# Nanobody edits against a Pseudomonas peptidase inhibitor I78 family protein

Target, a Pseudomonas peptidase inhibitor I78 family protein or one domain of it: MNMGVSNPDHSGEPPMSIEKTTGQAIETCGTAMTDTQVNEAMQSLIGKTYTDAIRDELKQTTGRPVTGPADIVTRELNPQRINLRTDAQGVISGVDFG

Starting nanobody, numbered sequentially like the target: QVQLVESGGGLVRTGGSLRLSCAASGSISKIQSVKWYRQAPGLQREWIATILRMGLALYASSVEGRFTGSRENEETVYLYLNNLEPEDTAVYYCEVRLINSRVSYWGQGTQVTVSS

A model of the two together, with the target as the first chain:
Amino acid sequence: MNMGVSNPDHSGEPPMSIEKTTGQAIETCGTAMTDTQVNEAMQSLIGKTYTDAIRDELKQTTGRPVTGPADIVTRELNPQRINLRTDAQGVISGVDFG
Amino acid sequence: QVQLVESGGGLVRTGGSLRLSCAASGSISKIQSVKWYRQAPGLQREWIATILRMGLALYASSVEGRFTGSRENEETVYLYLNNLEPEDTAVYYCEVRLINSRVSYWGQGTQVTVSS
């Protein structure tokens, strides 16, 4: 029987029961970022050279689909999808949603 | 068993600085990324920063320019809190994602108190 997380609510709130003084961690699902949080976070990336590693880490960090400048984008609108834009030199210049 | 050690909180005056640390230890202690949150009494938890595996840091607008995240090594991440204001008073938490893990791990939090 695995040590379970007793409060695995994924509504963006961490469990209040994670007060272990020994530093023992409690596993939870990752928290998805809102559009506002993503937009603020992406301002920190403006000016950095794009790499696929950045896209892949952002997928994990935001909990949302992320596309880079060379990725094939489906015709479907997806409000959760984060699309990274780059300039001609491959430097991240902005972010779009959809 | 993964263990997280948060440290660096304390009482400082307005304009002061603190360095928070979030360190993971255990059999697979390499950090993929760290998210920092804070929660003031009576308020919802606020995301404030994310430090990526490659060392880049992402910030909420409320702290950008004042807070700096850095990756010290594969096991430790720092969050430097500068020009602190009373509104920064909160419990600060780190949420750690380890390499090759689908889940996150939470620390117990460290108190930061900024007096006017």

Every structure and every effect on binding described here was a computational prediction, not a measurement.

## Ser104→Gln

In the binder's CDR3, Ser104 made a backbone-to-backbone hydrogen bond with target Thr28. Glutamine there was predicted to weaken binding, so the starting design remained the template. The mutant could not be placed reliably on the target, perhaps because a long side chain did not fit where the two backbones met.

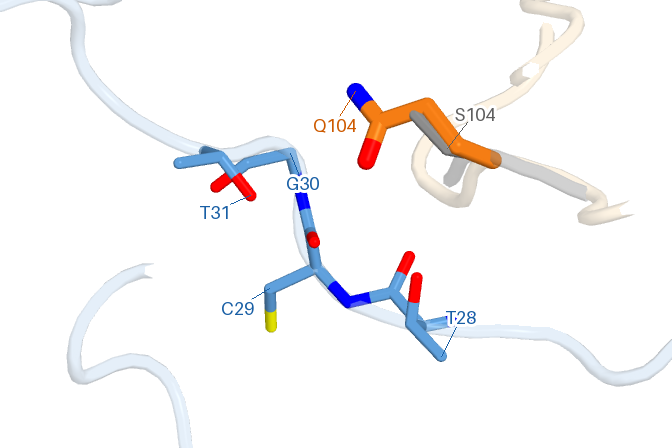
Ser104→Gln near target Thr28 to Thr31, with the old side chain gray, the new one orange and target residues blue. Each close-up shows one of several predicted models, with close polar atoms joined by dashes; the description keeps to bonds found in a majority of the models.

## Tyr105→Phe

The next CDR3 residue, Tyr105, lay against target Ala25 and Glu27. Removing its hydroxyl left predicted affinity about the same, and tyrosine stayed. Phe105 held no consistent contact, which suggested that this packing contributed little.

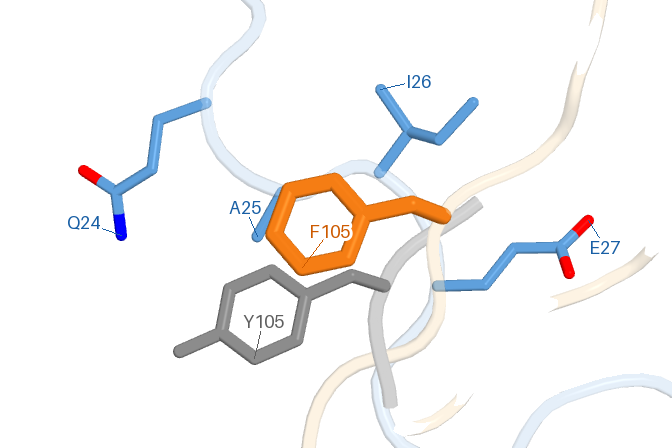
Tyr105→Phe beside target Gln24 to Glu27.

## Tyr59→Ala

Tyr59 in CDR2 hydrogen-bonded to target Ser44 through its backbone. The alanine mutant came out ahead in the prediction and became the template. That bond survived, as it needed no ring, while binder Lys35 and Thr50 stopped packing against target Thr61. These contacts did not explain the gain.

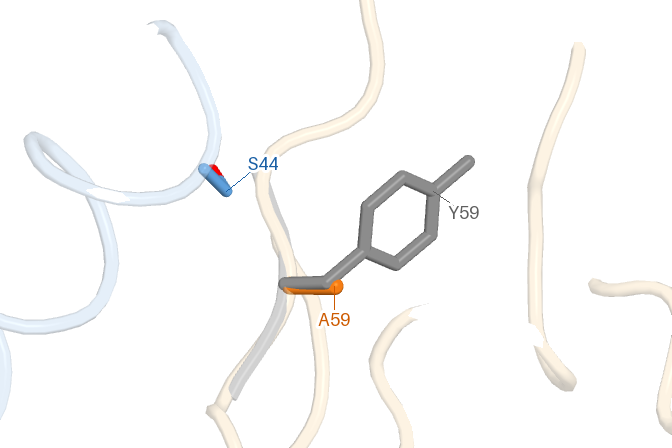
Tyr59→Ala with target Ser44.

## Val103→Tyr

Val103 in CDR3 rested on target Glu27. With tyrosine in its place, the prediction was essentially level, and the template stood. Tyr103 also lay against target Glu27, and binder Tyr105 gained a hydrogen bond to it. The position apparently had room for a ring but no need of one.

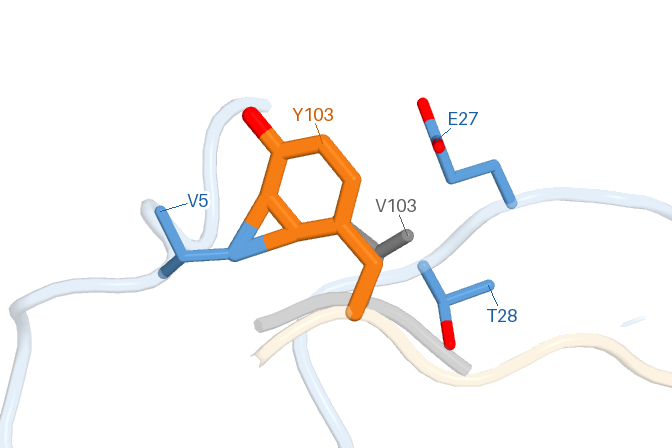
Val103→Tyr near target Glu27 and Thr28.

## Glu95→Tyr

Glu95, at the base of CDR3, packed against target Thr31 and hydrogen-bonded to both its backbone and its side chain. Tyrosine was expected to reduce affinity sharply and was dropped. No dependable binding arrangement emerged. A carboxylate can accept several hydrogen bonds in a small space, and a bulky phenol probably could not grip this target loop in the same way.

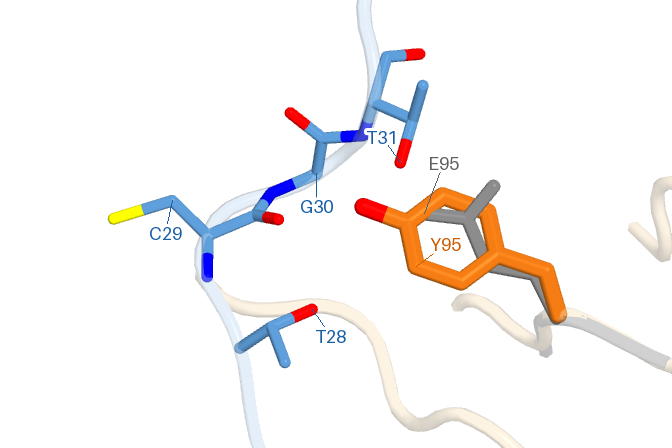
Glu95→Tyr near target Thr28 to Thr31.

## Leu58→Phe

The binder's Leu58, in CDR2, sat against Ala41 and Leu45 on a target helix. The phenylalanine mutant fell far behind in the prediction and was discarded. Its position on the target was uncertain. Both side chains are hydrophobic, so the likelier problem was shape, with a rigid ring fitting poorly against the helix.

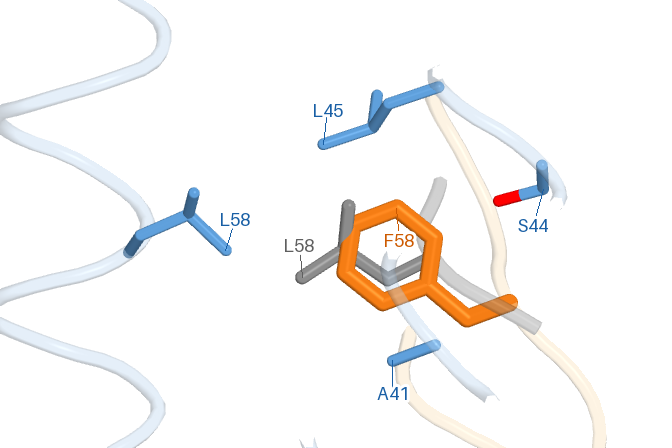
Binder Leu58→Phe among target Ala41, Ser44, Leu45 and Leu58.

## Leu52→Phe and Arg53→Asn

In CDR2, Leu52 packed against the target's helical Glu57 and Thr61, and the backbone of Arg53 hydrogen-bonded to that same glutamate. Together, the edits were predicted to weaken binding greatly, and neither was kept. The model settled on no clear complex. Crowding by the ring or loss of a positive charge near target Glu57 could have been responsible.

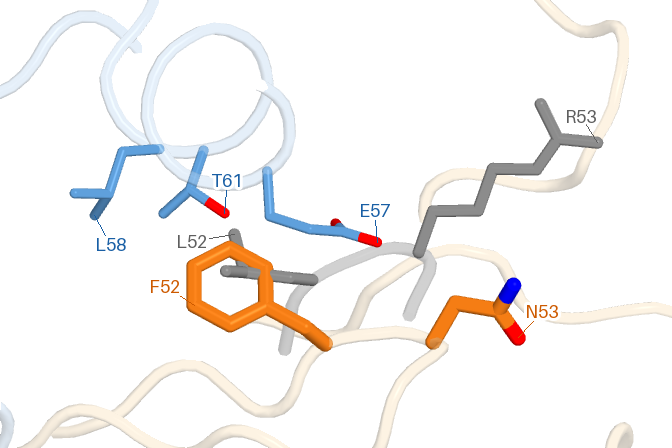
Leu52→Phe and Arg53→Asn by target Glu57, Leu58 and Thr61.

## Leu52→Trp

This mutant changed only Leu52, with its contacts to target Glu57 and Thr61. Expected affinity dropped steeply, so leucine stayed. Again no trustworthy pose was found. With binder Arg53 intact, the result suggested that a large ring at position 52 was enough to spoil the fit.

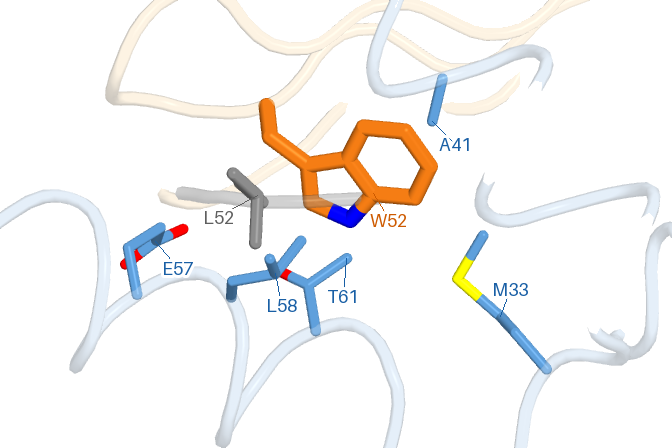
Leu52→Trp near target Glu57, Leu58 and Thr61.

## Leu56→Trp and Ser104→Thr

Leu56 in CDR2 touched target Leu45, Lys48 and Ile54, while Ser104 paired with the backbone of target Thr28. The double mutant was expected to enhance affinity and became the template.

Trp56 met the same three residues, plausibly covering more of their nonpolar surface. Thr104 kept the backbone pairing, added hydrogen bonds to target Thr28 and the backbone of target Gly30, and packed against that glycine. Unlike glutamine, threonine is compact and favors an extended backbone, which may have suited this site.

The pose also shifted. Binder Gln1 gained a hydrogen bond to target Gln24 and binder Leu58 reached target Ser44, while binder Leu52 and Met54 lost some packing. Neither edit was tested alone, so the credit could not be divided.

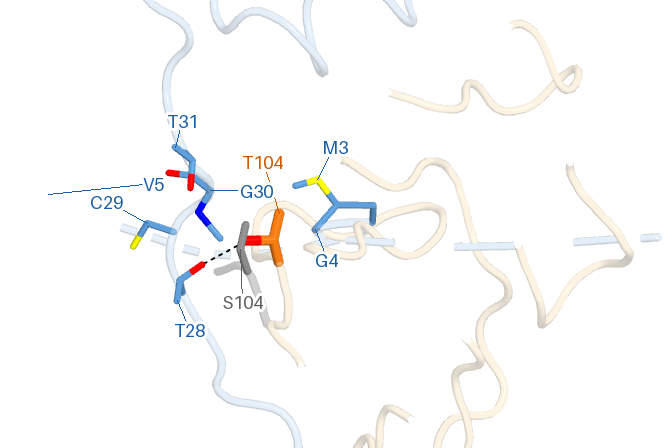
Ser104→Thr near target Thr28 to Thr31.

## Leu98→Ile

Leu98 in CDR3 had no lasting contact with the target. Isoleucine made no real difference to predicted binding and was not adopted. It stayed off the target too, although the pose moved: binder Val2 and Leu4 let go of target Ala25, and Thr104 lost its bond to target Gly30. Those contacts seemed individually dispensable.

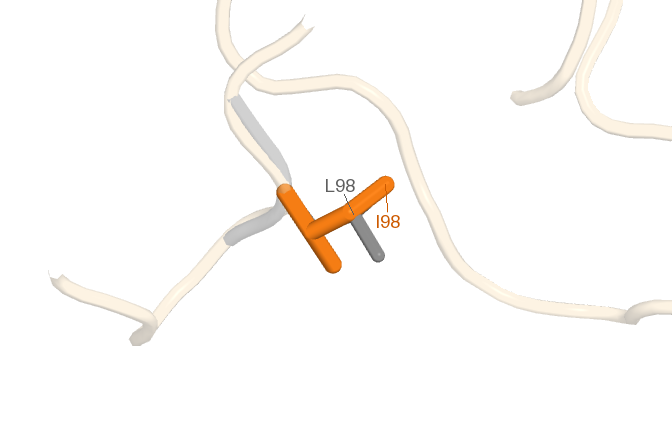
Leu98→Ile, with no target residue close enough to be drawn.

## Ser33→Leu and Asn100→Asp

Ser33 in CDR1 only grazed target Glu57 and Thr61, and Asn100 in CDR3 made no regular contact. This mutant came out far behind in the prediction, leaving the template unchanged. In a shifted pose, Leu33 packed against target Thr61, Asp100 remained unengaged, and binder Gln32 moved its hydrogen bond from target Glu57 to Gln60. The contacts offered no clear cause, though added negative charge may have been unwelcome against a surface bearing several glutamates.

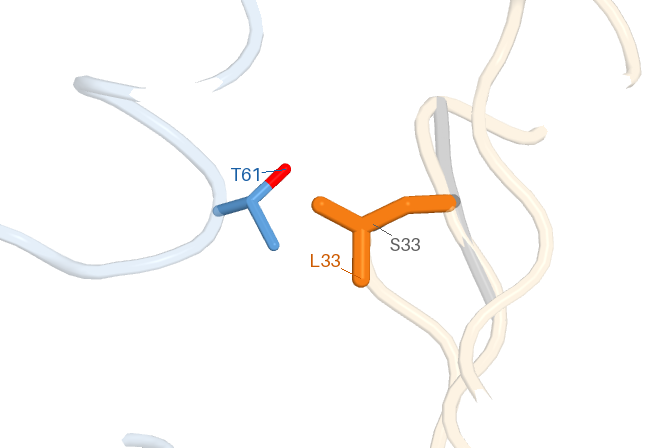
Ser33→Leu with target Thr61.

## Val103→Leu

Val103, still against target Glu27, was lengthened to leucine. The prediction showed neither gain nor loss, and valine was retained. Leu103 merely brushed target Ala25, Glu27 and Cys29. As the pose moved, binder Gln108 reached target Lys20 and binder Trp106 lost its hydrogen bond to target Thr28. Position 103 again looked tolerant.

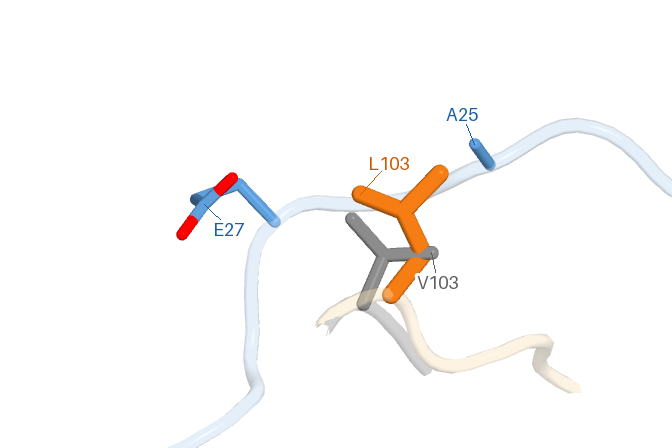
Val103→Leu near target Ala25 and Glu27.

## Gln32→Lys and Tyr105→Arg

Gln32 in CDR1 hydrogen-bonded to target Glu57, and Tyr105 lay against target Ala25 and Glu27. The two positive residues were predicted to weaken binding severely and were not carried forward. Neither paired with a glutamate: Lys32 bonded to target Gln60, and Arg105 found no stable partner. The shifted pose restored binder Leu52's contact with target Thr61 but detached binder Gln1, Val2 and Leu4 from target Gln24 and Ala25. That loosening may have contributed, though it could not be pinned on either edit.

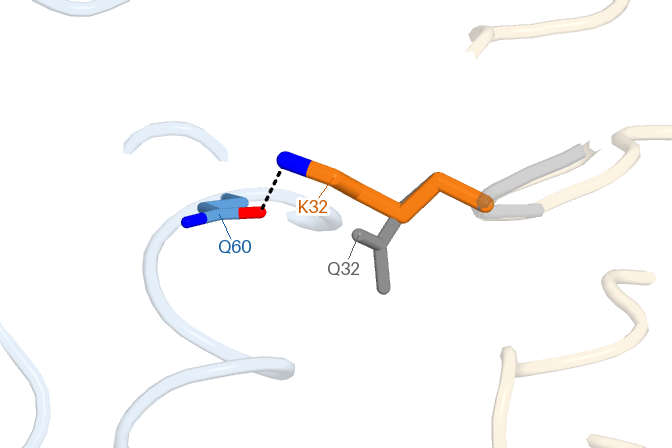
Gln32→Lys with target Gln60.

## Val34→Pro

Val34 in CDR1 did not engage the target consistently. Proline brought a large drop in expected affinity and was rejected. The complex could not be modelled with confidence. Proline lacks a backbone NH, so it probably distorted the strand carrying binder Lys35, which hydrogen-bonded to the target.

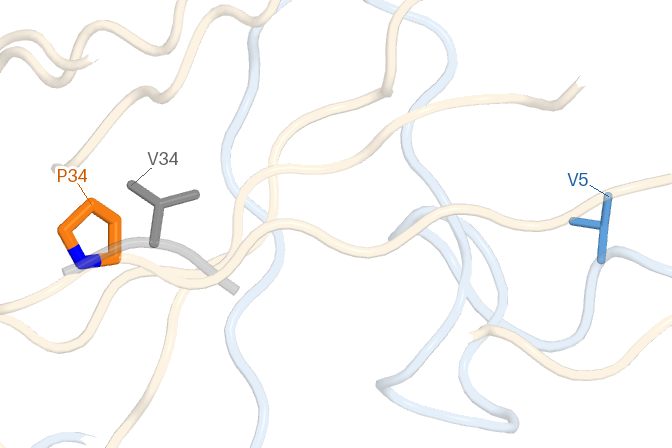
Val34→Pro with target Val5.

## Ser33→Phe

Ser33, with its glancing contact on target Glu57 and Thr61, was this time changed alone. Phenylalanine was predicted to strengthen binding, and this mutant became the template. The ring packed against target Gln60 and Thr61, likely covering helix surface that serine could not. Binder Thr50 regained target Thr61, while binder Lys35 lost contact with target Met33.

Binder Gln32 switched from target Glu57 to Gln60, as it had in the Leu33 mutant, so that switch could not explain the opposite outcomes. Either the ring fitted better than leucine or Asp100 had caused the earlier loss.

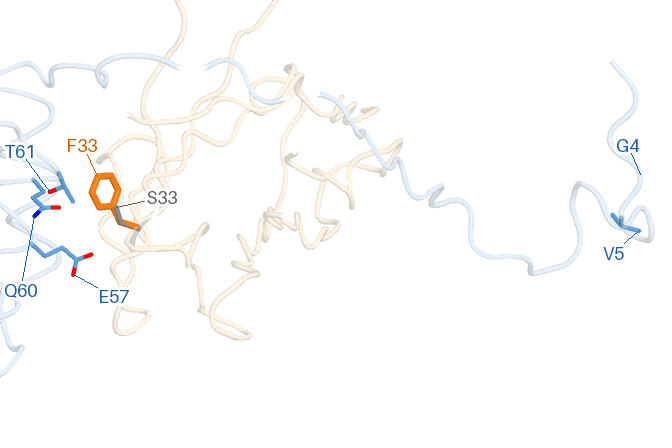
Ser33→Phe near target Glu57, Gln60 and Thr61.

## Leu52→Gln and Val103→Thr

Leu52 now packed only against target Glu57, and Val103 against target Glu27. Making both polar put the mutant far behind in the prediction, and the template held. No reliable pose resulted. Given the earlier tolerance at position 103, Gln52 was the likelier cause, although it was not isolated.

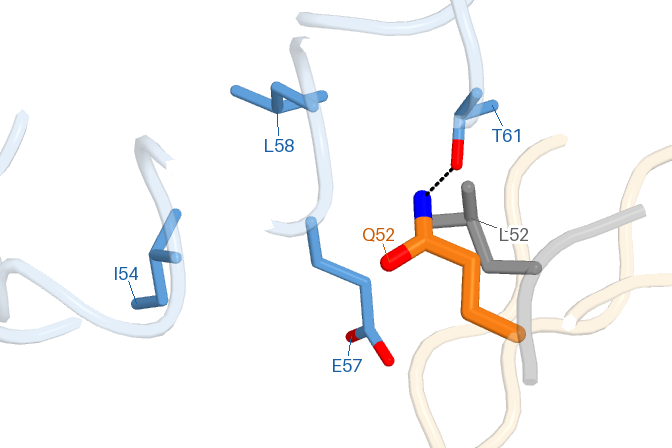
Leu52→Gln near target Ile54, Glu57, Leu58 and Thr61.

## Leu52→Lys

Here Leu52 alone was replaced, putting a positive charge where it had touched target Glu57. This was expected to reduce affinity greatly, and leucine was kept. The model gave no convincing complex, and thus no evidence of a salt bridge. Taken with the other substitutions, this suggested that the site needed a nonpolar side chain of about leucine's size.

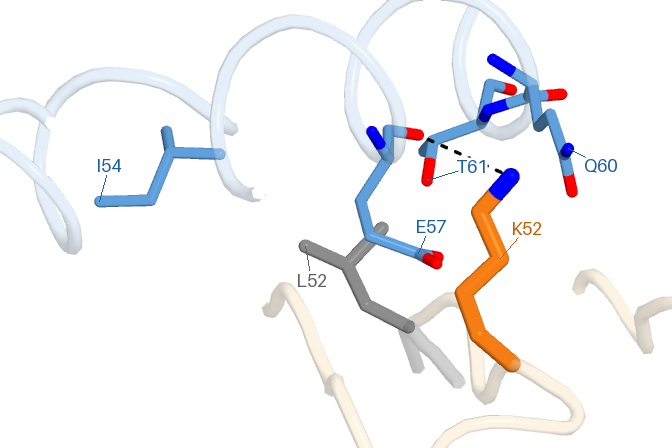
Leu52→Lys near target Ile54, Glu57, Gln60 and Thr61.

## The resulting design and what the target favored

The best design carried Ser33→Phe, Leu56→Trp, Tyr59→Ala and Ser104→Thr. It came out far ahead of the start in the prediction, with moderate confidence in its interface.

Final sequence: QVQLVESGGGLVRTGGSLRLSCAASGSISKIQFVKWYRQAPGLQREWIATILRMGWALAASSVEGRFTGSRENEETVYLYLNNLEPEDTAVYYCEVRLINSRVTYWGQGTQVTVSS

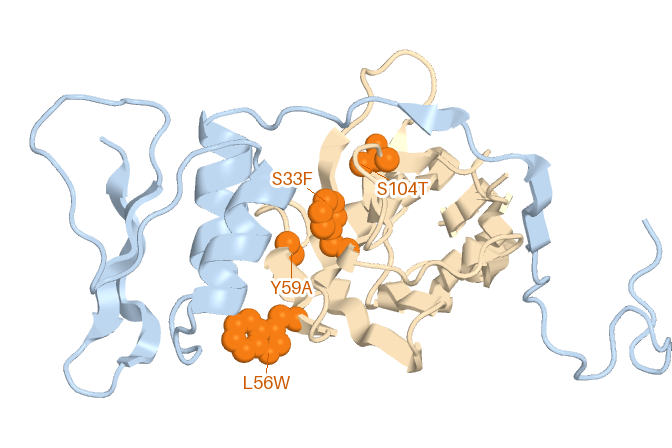
The final complex, with the target pale blue, the binder pale orange and side chains that differ from the start as orange spheres.

Against the target's helices, the predictions favored nonpolar side chains of well-matched size: leucine at binder positions 52 and 58, and phenylalanine at 33 over target Gln60 and Thr61. Tryptophan at 56 was accommodated by target Leu45, Lys48 and Ile54, though its benefit was seen only together with Thr104. Alanine was preferred to tyrosine at 59, where the backbone made the bond.

Along the target's strand and adjoining loop, they favored compact hydrogen-bonding groups: binder Glu95 at target Thr31, and Thr104 at target Thr28 and Gly30. The binder's framework also paired its backbone with target Glu19 to Ile26 and laid Trp47 against target Met33, Gln37 and Ala41, but those framework residues were never edited. The single edits at binder positions 98, 103 and 105 offered little.

The predictions argued against rings at binder positions 52, 58 and 95, lysine at 52, glutamine at 104 and proline at 34. Nor did they reward adding a positive charge simply because a target glutamate lay nearby.